# Editing an antibody Fv against a bacterial DNA repair methyltransferase

The starting design was an antibody Fv set against a largely helical, positively charged surface of a bacterial methylated-DNA--[protein]-cysteine S-methyltransferase. All structures and binding effects described here were computed, not measured.

Target: MNSLSARIIEAVRSVPYGSVATYGDIAFLAGHPKAARRVARLLHSSSASLQLPWHRVVGSQGKILLKGAGFDEQKRRLQAEGVIVDTQGRIDLELYRAKSADEGPLI

Starting design: VH: QVQLQESGPGLVEPSGTLSLTCAVSGGFDGSLNAWTWVRQTPGTGLEWIGEIDPEESTDYNPSLKSRVTISVDKSKNQFSLKLSSVIAADTAAYYCARFSLGPNGENYWGQGTLVTVSS VL: DIQMTQSPSSLSASVGDRVSITCRASQNIERFLNWYQQKPGKAPKLLINAASNLQSGVPSRVSGSGSGTDFTLTISSLQSEDFATYYCQQVFDDPLTFGQGTKVEIK

Predicted structure:
């Protein structure tokens, strides 16, 4: 039996290296499209202990929503994966948004 | 540090509209937060009214959703609560708050303001 | 709605005592549980998020544990500033409900 947290973890882990997904994409993929705020709570309270690629999850307009040290670390990790991140933390979702061939767009 | 301050009329007539504003020091920087209203009475305790996030998605307590609107005015660094068709049971201390959705985030609360529904 | 039931409703204790407050959710809320302290005339103050994550500035004598439906806040050696009312809150699903509170009084 998969809890919502387990489905969110699976969805986040499914985002490929060098790609991104929105908090809403993860919520949709986990089967609960209204759970985007819970995705954020889980990722940002548990990602270190679960070794999740939290850095691949961004806001609906392709923007890093963390500030300060969190912004810097997310940008650094994405850039290390070849993702172009502008000075305001925006990422071109047309270019970098992960897609699922089986289930339509990962949005 | 974020500071939050509620303002608005402390007395509202029955069937009127309770209208409160929360001033946000430093404004809205797009950080991953939920901007929240909570109320409190000795009889009912703490009750979550609803919240709005930086993408302006709102969620409301179902018991109140037909009467409640939460909105943001970024130009004034404020978010607001309107509760229509008020009754005596809506008398409470009303708090605005910022609940962090990010890592190591802190929750900040306003000092609260008492609103009395009385004729 | 997810109901949150705290136990006890009040307790009397002396400085130095170990106290524990429990919170039970009417359904599985995983670890989506906050603890707050509230003193008379003041807004609640967040102590713990995600069941066990201690907030900055909260003394280490305060701790949280549990998952699923049963959660505990523990103060290992009560100090004079700990006399207050404590609330749990689930942030699993809307409406984000609170427990009824536990008043910790000086004996």
């Amino acid at each position: 039996m998969n809890s919502l947290s387990a489905r969110i973890i699976e969805a986040v882990r499914s985002v490929p290296y060098g790609s991104v997904a929105t908090y809403g994409d993860i919520a949709f993929l986990a089967g609960h499209p209204k759970a985007a705020r819970r995705v954020a709570r889980l990722l940002h309270s548990s990602s270190a202990s679960l070794q999740l690629p939290w850095h691949r999850v961004v806001g609906s307009q392709g923007k890093i929503l963390l500030k300060g040290a969190g912004f810097d670390e997310q940008k650094r990790r994405l850039q290390a994966e070849g993702v172009i991140v502008d000075t305001q933390g925006r990422i071109d979702l047309e270019l970098y948004r992960a897609k699922s061939a089986d289930e339509g767009p990962l949005i | 540090q974020v500071q939050l301050q509620e303002s608005g009329p402390g007395l509202v007539e029955p069937s009127g509209t309770l209208s409160l504003t929360c001033a946000v020091s430093g404004g809205f920087d797009g950080s991953l937060n939920a901007w929240t209203w909570v109320r409190q009475t000795p009889g009912t305790g703490l009750e979550w009214i609803g919240e709005i996030d930086p993408e302006e998605s709102t969620d409301y307590n179902p018991s109140l959703k037909s009467r409640v609107t939460i909105s943001v005015d970024k130009s004034k660094n404020q978010f607001s609560l309107k509760l229509s068709s008020v009754i005596a049971a809506d008398t409470a201390a009303y708090y605005c708050a910022r609940f962090s959705l990010g890592p190591n985030g802190e929750n900040y609360w306003g000092q609260g303001t008492l609103v009395t529904v009385s004729s | 709605d997810i109901q949150m039931t705290q136990s006890p409703s009040s307790l009397s204790a002396s400085v130095g005592d170990r106290v524990s407050i429990t919170c039970r959710a009417s359904q599985n809320i995983e670890r989506f549980l906050n603890w707050y302290q509230q003193k008379p005339g003041k807004a609640p103050k967040l102590l713990i998020n995600a069941a066990s994550n201690l907030q900055s500035g909260v003394p280490s004598r305060v701790s949280g544990s549990g998952s699923g439906t049963d959660f505990t806040l523990t103060i290992s050696s009560l100090q004079s500033e700990d006399f207050a009312t404590y609330y749990c809150q689930q942030v699993f699903d809307d409406p984000l409900t609170f427990g009824q509170g536990t008043k910790v009084e000086i004996k």

Binder residues carry H: for the heavy chain or L: for the light chain, and target residues have no prefix. Numbering is sequential along each chain.

The acidic H:E51, H:D53 and H:D59 of CDR-H2 formed salt bridges with R37, and H:E51 also paired with R41. H:E55 hydrogen-bonded to S60. In CDR-H1, H:L32 nestled against Y23, A40 and L65, sharing a backbone hydrogen bond with L65. In CDR-H3, H:L101 lay along R37 and R41, while H:P103 met H44 and L66. The light chain rested on R38, R41 and L42, and L:E30 hydrogen-bonded to S5.

## 1. H:S31G/L:F32E

The predicted binding outcome for H:S31G/L:F32E, compared with the starting design, was a gain. In CDR-L1, glutamate exchanged the ring's packing on R41 and L42 for a hydrogen bond to S45. H:G31, like the serine before it, only grazed L65 and K67. An acid may suit this basic surface, and glycine may free the CDR-H1 backbone, but neither edit was tested alone. This mutant became the current lead.

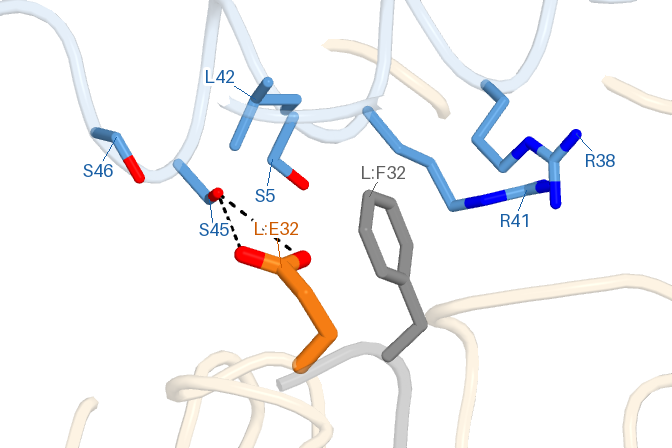
L:F32E is shown near R41, L42 and S45, with the old side chain gray, the new one orange and target residues blue. Only one of the repeated predictions is pictured each time, with dashes for its possible hydrogen bonds; only those that persist from model to model count as bonds in the text.

## 2. H:D29E

With H:D29E, predicted binding suffered. The CDR-H1 aspartate had rested against K67 and hydrogen-bonded to it through the binder's backbone. Glutamate hardly touched K67, and H:P103 lost its packing on H44. Since the charge was unchanged, the extra length probably spoiled the fit.

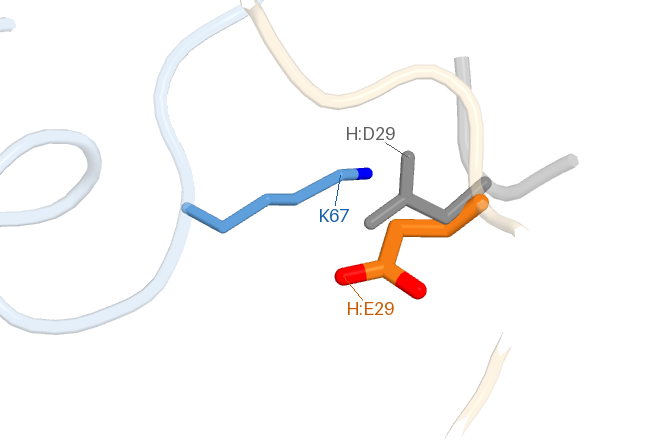
H:D29E is shown with K67.

## 3. H:G31K

With H:G31K in place, the target was predicted to be engaged far worse than by the current lead. Lysine packed against K67, which glycine had only brushed, but the backbone hydrogen bond from H:D29 to K67 disappeared. A side chain here may have distorted the loop while also bringing like charges together.

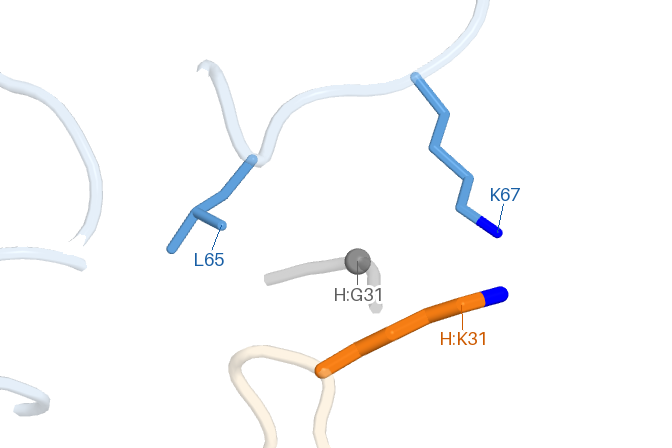
H:G31K is shown with L65 and K67.

## 4. H:G31R

With H:G31R introduced, computed affinity fell. Arginine also leaned on K67, placing positive charge close to positive charge. The H:D29 backbone bond was lost again, as was the one between H:L32 and L65. The added packing apparently could not pay for repulsion and broken backbone bonds.

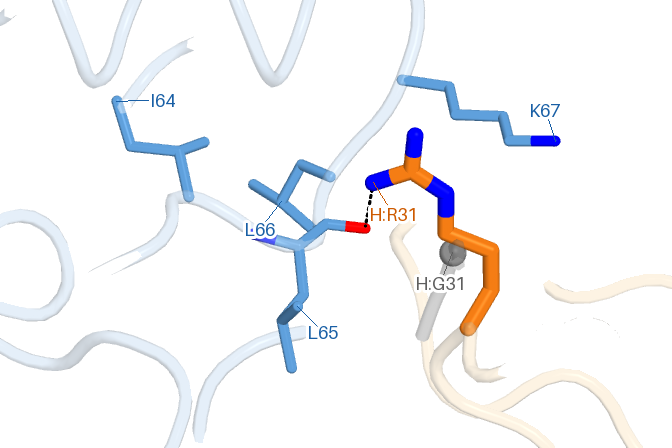
H:G31R is shown with I64, L65, L66 and K67.

## 5. H:N33Y

For the H:N33Y mutant, binding was expected to increase relative to the current lead. This CDR-H1 asparagine had made no lasting contact with the target, and tyrosine merely skimmed K67, so the contacts did not explain the gain. The edit was carried forward.

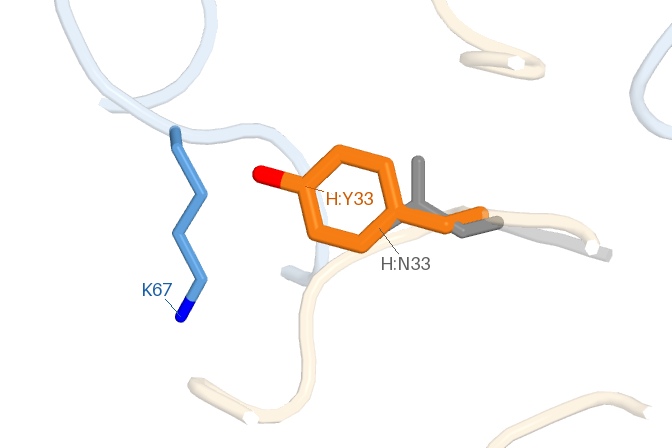
H:N33Y is shown with K67.

## 6. H:G30Q

In the H:G30Q mutant, modelled binding was weaker than in the current lead. Glutamine added only a faint touch on K63 to glycine's glancing contacts with L65 and K67. Its neighbour H:D29 lost both its packing and its backbone bond with K67, suggesting that the loop relied on glycine's flexibility.

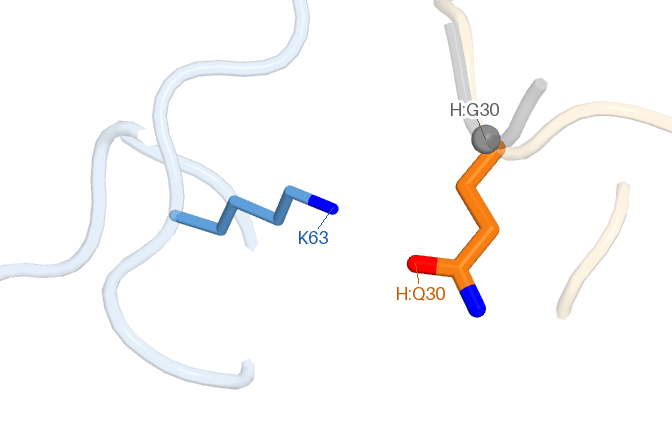
H:G30Q is shown with K63.

## 7. L:F92E

The computed binding outcome for L:F92E, against the current lead, was a loss. This CDR-L3 position kept its backbone bond to R38 and gained hydrogen bonds to S5 and the backbone of L4. Elsewhere, H:G102 bonded to H44, L:A50 met S45, and L:D94 formed a salt bridge with R38. However, L:E30 lost its bond to S5, and H:P103 its packing on H44. The new polar contacts may not have repaid the cost of stripping water from a carboxylate.

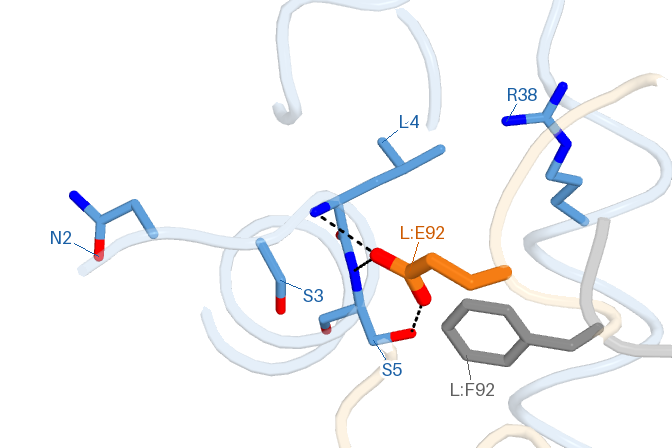
L:F92E is shown with L4, S5 and R38.

## 8. H:L32Y/H:L101Q

With H:L32Y/H:L101Q, predicted binding suffered badly. H:L32 had fitted against Y23, A40, L65 and L66, and H:L101 against R37, A40 and R41. The mutant could not be placed reliably on the target, leaving its contacts unknown. Tyrosine may have been too bulky or glutamine too polar, but their effects could not be separated.

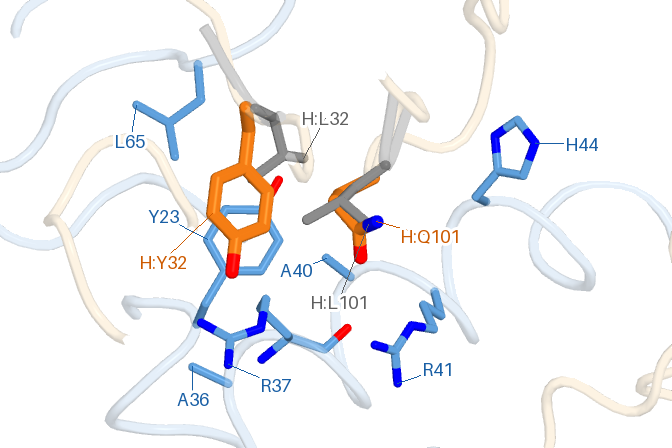
H:L32Y/H:L101Q is shown with Y23, R37, A40, R41 and L65.

## 9. H:P54F

With H:P54F in place, the target was predicted to be engaged better than by the current lead. The CDR-H2 proline had made no stable contact, whereas phenylalanine packed against Y23, A36, R37, A40 and L65. The ring probably helped by covering more of the largely nonpolar patch already used by H:L32. This mutant became the current lead.

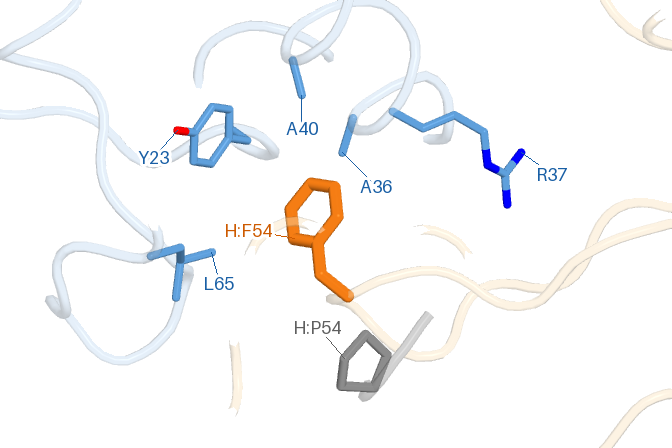
H:P54F is shown with Y23, A36, R37, A40 and L65, with the earlier binder superimposed on the new pose.

## 10. H:G30W/H:D53E

With H:G30W/H:D53E introduced, modelled affinity fell. Tryptophan found no steady partner, and H:E53 gave up the aspartate's packing and salt bridge with R37, only grazing A36. Salt bridges appeared from H:D29 to K67 and from L:E32 to R41, but the H:D29 backbone bond, H:L32 packing on A40 and the H:E51 bridge to R41 were lost. Either edit could have been responsible.

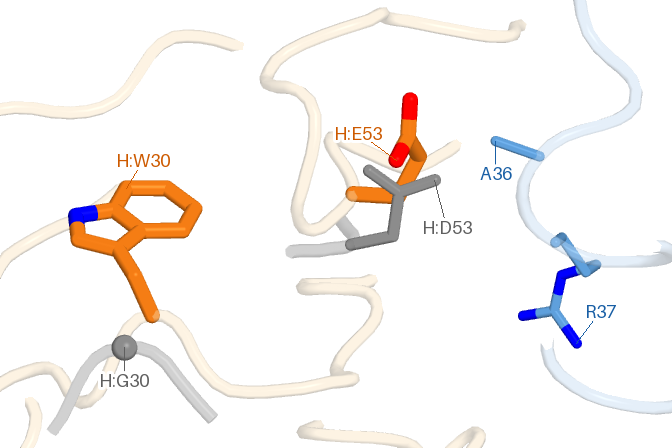
H:G30W/H:D53E is shown with A36 and R37.

## 11. H:G31A

For the H:G31A mutant, binding was expected to decrease relative to the current lead. Alanine packed against K67, but H:D29 lost its hold on that residue and H:L32 left A40. Even a neutral methyl group thus cost the same H:D29 backbone bond as lysine and arginine had, pointing to loop shape or crowding as the shared problem.

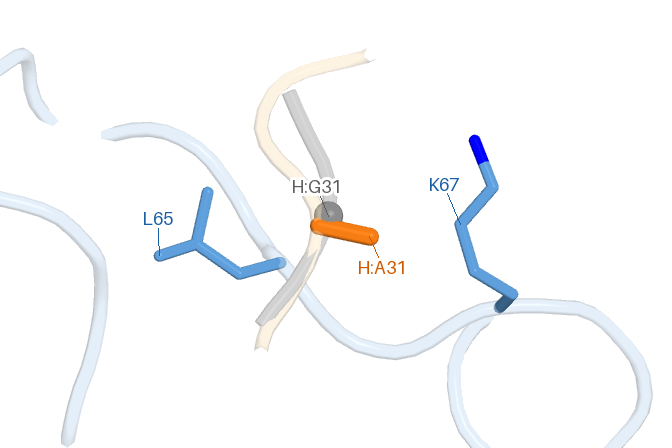
H:G31A is shown with L65 and K67.

## 12. L:F92E

In the L:F92E mutant, now built with H:F54 present, predicted binding was weaker than in the current lead. Glutamate traded packing on N2 and the backbone bond to R38 for packing and hydrogen bonds at L4 and S5. R38 paired with H:E51 and L:D94 instead of L:D93, and L:E30 again lost S5. Glutamate was therefore disfavored in both backgrounds, whether or not the backbone bond survived.

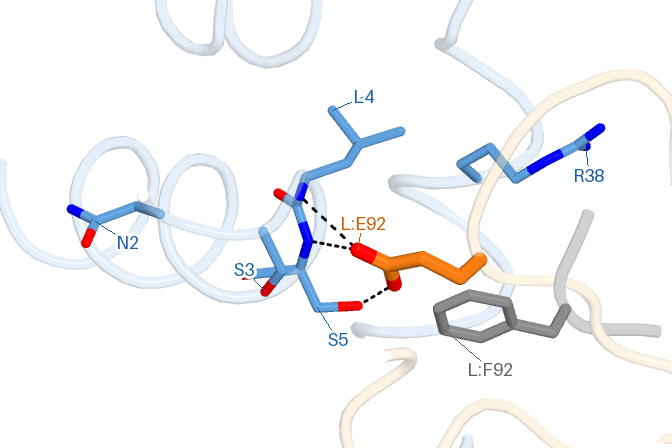
L:F92E is shown with N2, L4, S5 and R38.

## 13. H:E51Q/H:L101D

The predicted binding outcome for H:E51Q/H:L101D was roughly a wash. H:Q51 gave up the salt bridges to R37 and R41, instead touching and hydrogen-bonding to R37. H:D101 took over those bridges and still lay along the arginines, though no longer on A40. Among other shifts, H:G31 gained a backbone bond with L65, while H:D53 lost its bridge to R37. Relocating the negative charge seemed to balance out, and the current lead was retained.

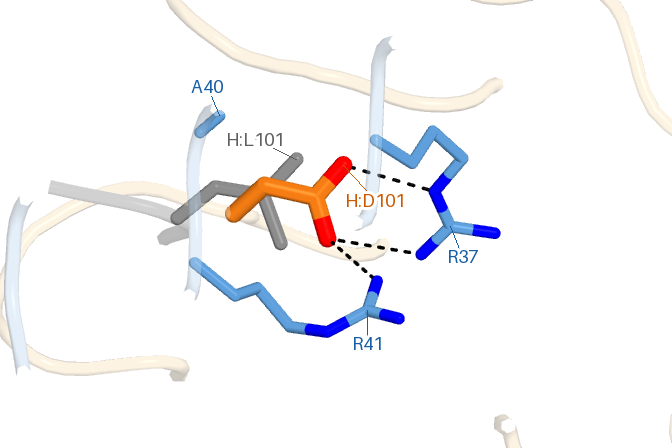
H:L101D is shown with R37, A40 and R41.

## 14. H:L101G/L:D93N

With H:L101G/L:D93N, computed binding suffered severely. Glycine lost leucine's packing on R37, A40 and R41, only brushing A40 and H44. In CDR-L3, neutral asparagine lost the salt bridge to R38. The H:D53 bridge and H:S57 backbone bond to R37 also went. Removing packing and charge together probably left the arginines poorly held, although neither edit was isolated.

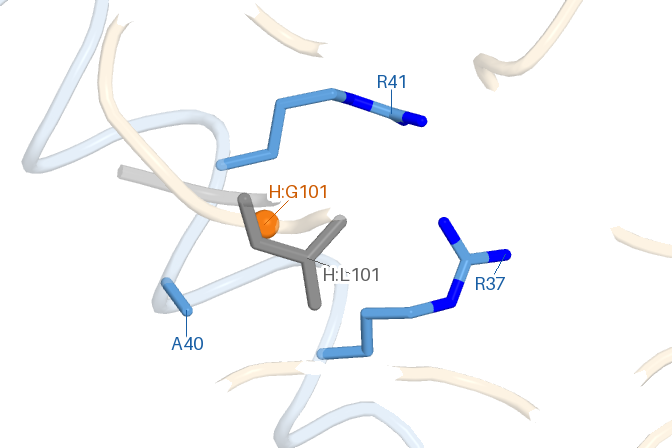
H:L101G is shown with R37, A40 and R41.

## 15. L:F92D

With L:F92D in place, the target was predicted to be engaged about as well as by the current lead. Aspartate lost the packing on N2, but kept the backbone bond to R38 and added a salt bridge to it. L:E30 lost S5 and settled against M1. The shorter acid may have compensated for the missing ring by pairing with R38, whereas glutamate had reached toward L4 and S5. The edit was not kept.

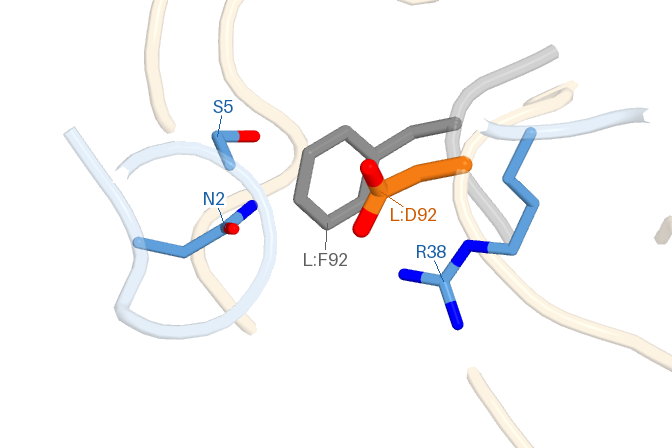
L:F92D is shown with N2, S5 and R38.

## 16. H:L32V

With H:L32V introduced, predicted affinity fell sharply. Valine still touched L65 but lost the backbone bond to it, along with the packing on Y23 and A40. H:D29 also stopped packing against K67. Although hydrophobic, the shorter, β-branched side chain apparently could not span the patch.

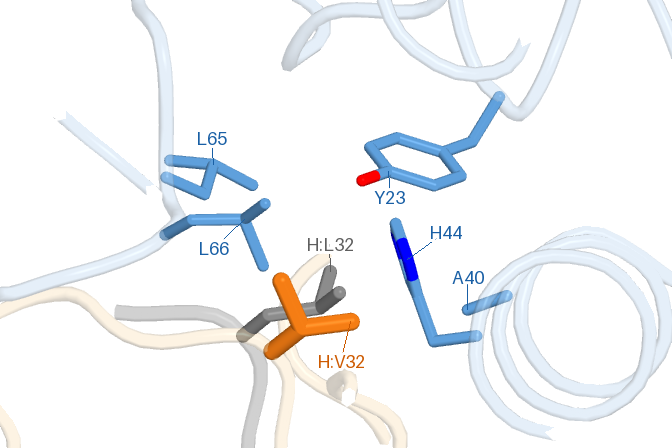
H:L32V is shown with Y23, A40 and L65.

## The final design and what the target favors

The best design was mutant 9, carrying H:S31G/H:N33Y/H:P54F/L:F32E. It was predicted to bind far better than the starting design, with a confidently modelled interface.

Final design: VH: QVQLQESGPGLVEPSGTLSLTCAVSGGFDGGLYAWTWVRQTPGTGLEWIGEIDFEESTDYNPSLKSRVTISVDKSKNQFSLKLSSVIAADTAAYYCARFSLGPNGENYWGQGTLVTVSS VL: DIQMTQSPSSLSASVGDRVSITCRASQNIERELNWYQQKPGKAPKLLINAASNLQSGVPSRVSGSGSGTDFTLTISSLQSEDFATYYCQQVFDDPLTFGQGTKVEIK

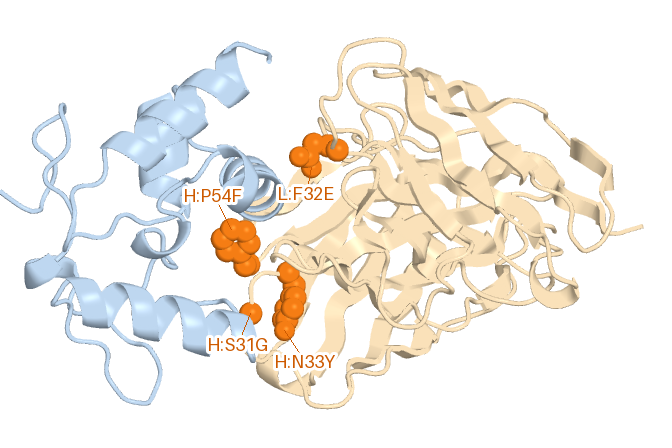
The whole final complex is shown with the target pale blue, the binder pale orange and side chains that differ from the start as orange spheres.

The predictions favored well-fitted hydrophobic side chains on the Y23, A40 and L65 patch: leucine at H:32 and phenylalanine at H:54. Beside K67, they favored aspartate at H:29, glycines at H:30 and H:31, and, for unclear reasons, tyrosine at H:33.

Around R37, R38 and R41, they favored acids combined with packing. H:E51, H:D53, H:D59, L:D93 and L:D94 supplied the charge, while H:L101 and L:V91 lay against the arginines. Nearby, L:E32 bonded to S45. Aspartate was tolerated at L:92, and at H:101 when accompanied by H:E51Q.

The predictions argued against valine at H:32, glutamate at H:29 or L:92, side chains on the glycines at H:30 and H:31, and removing arginine contacts without replacing them.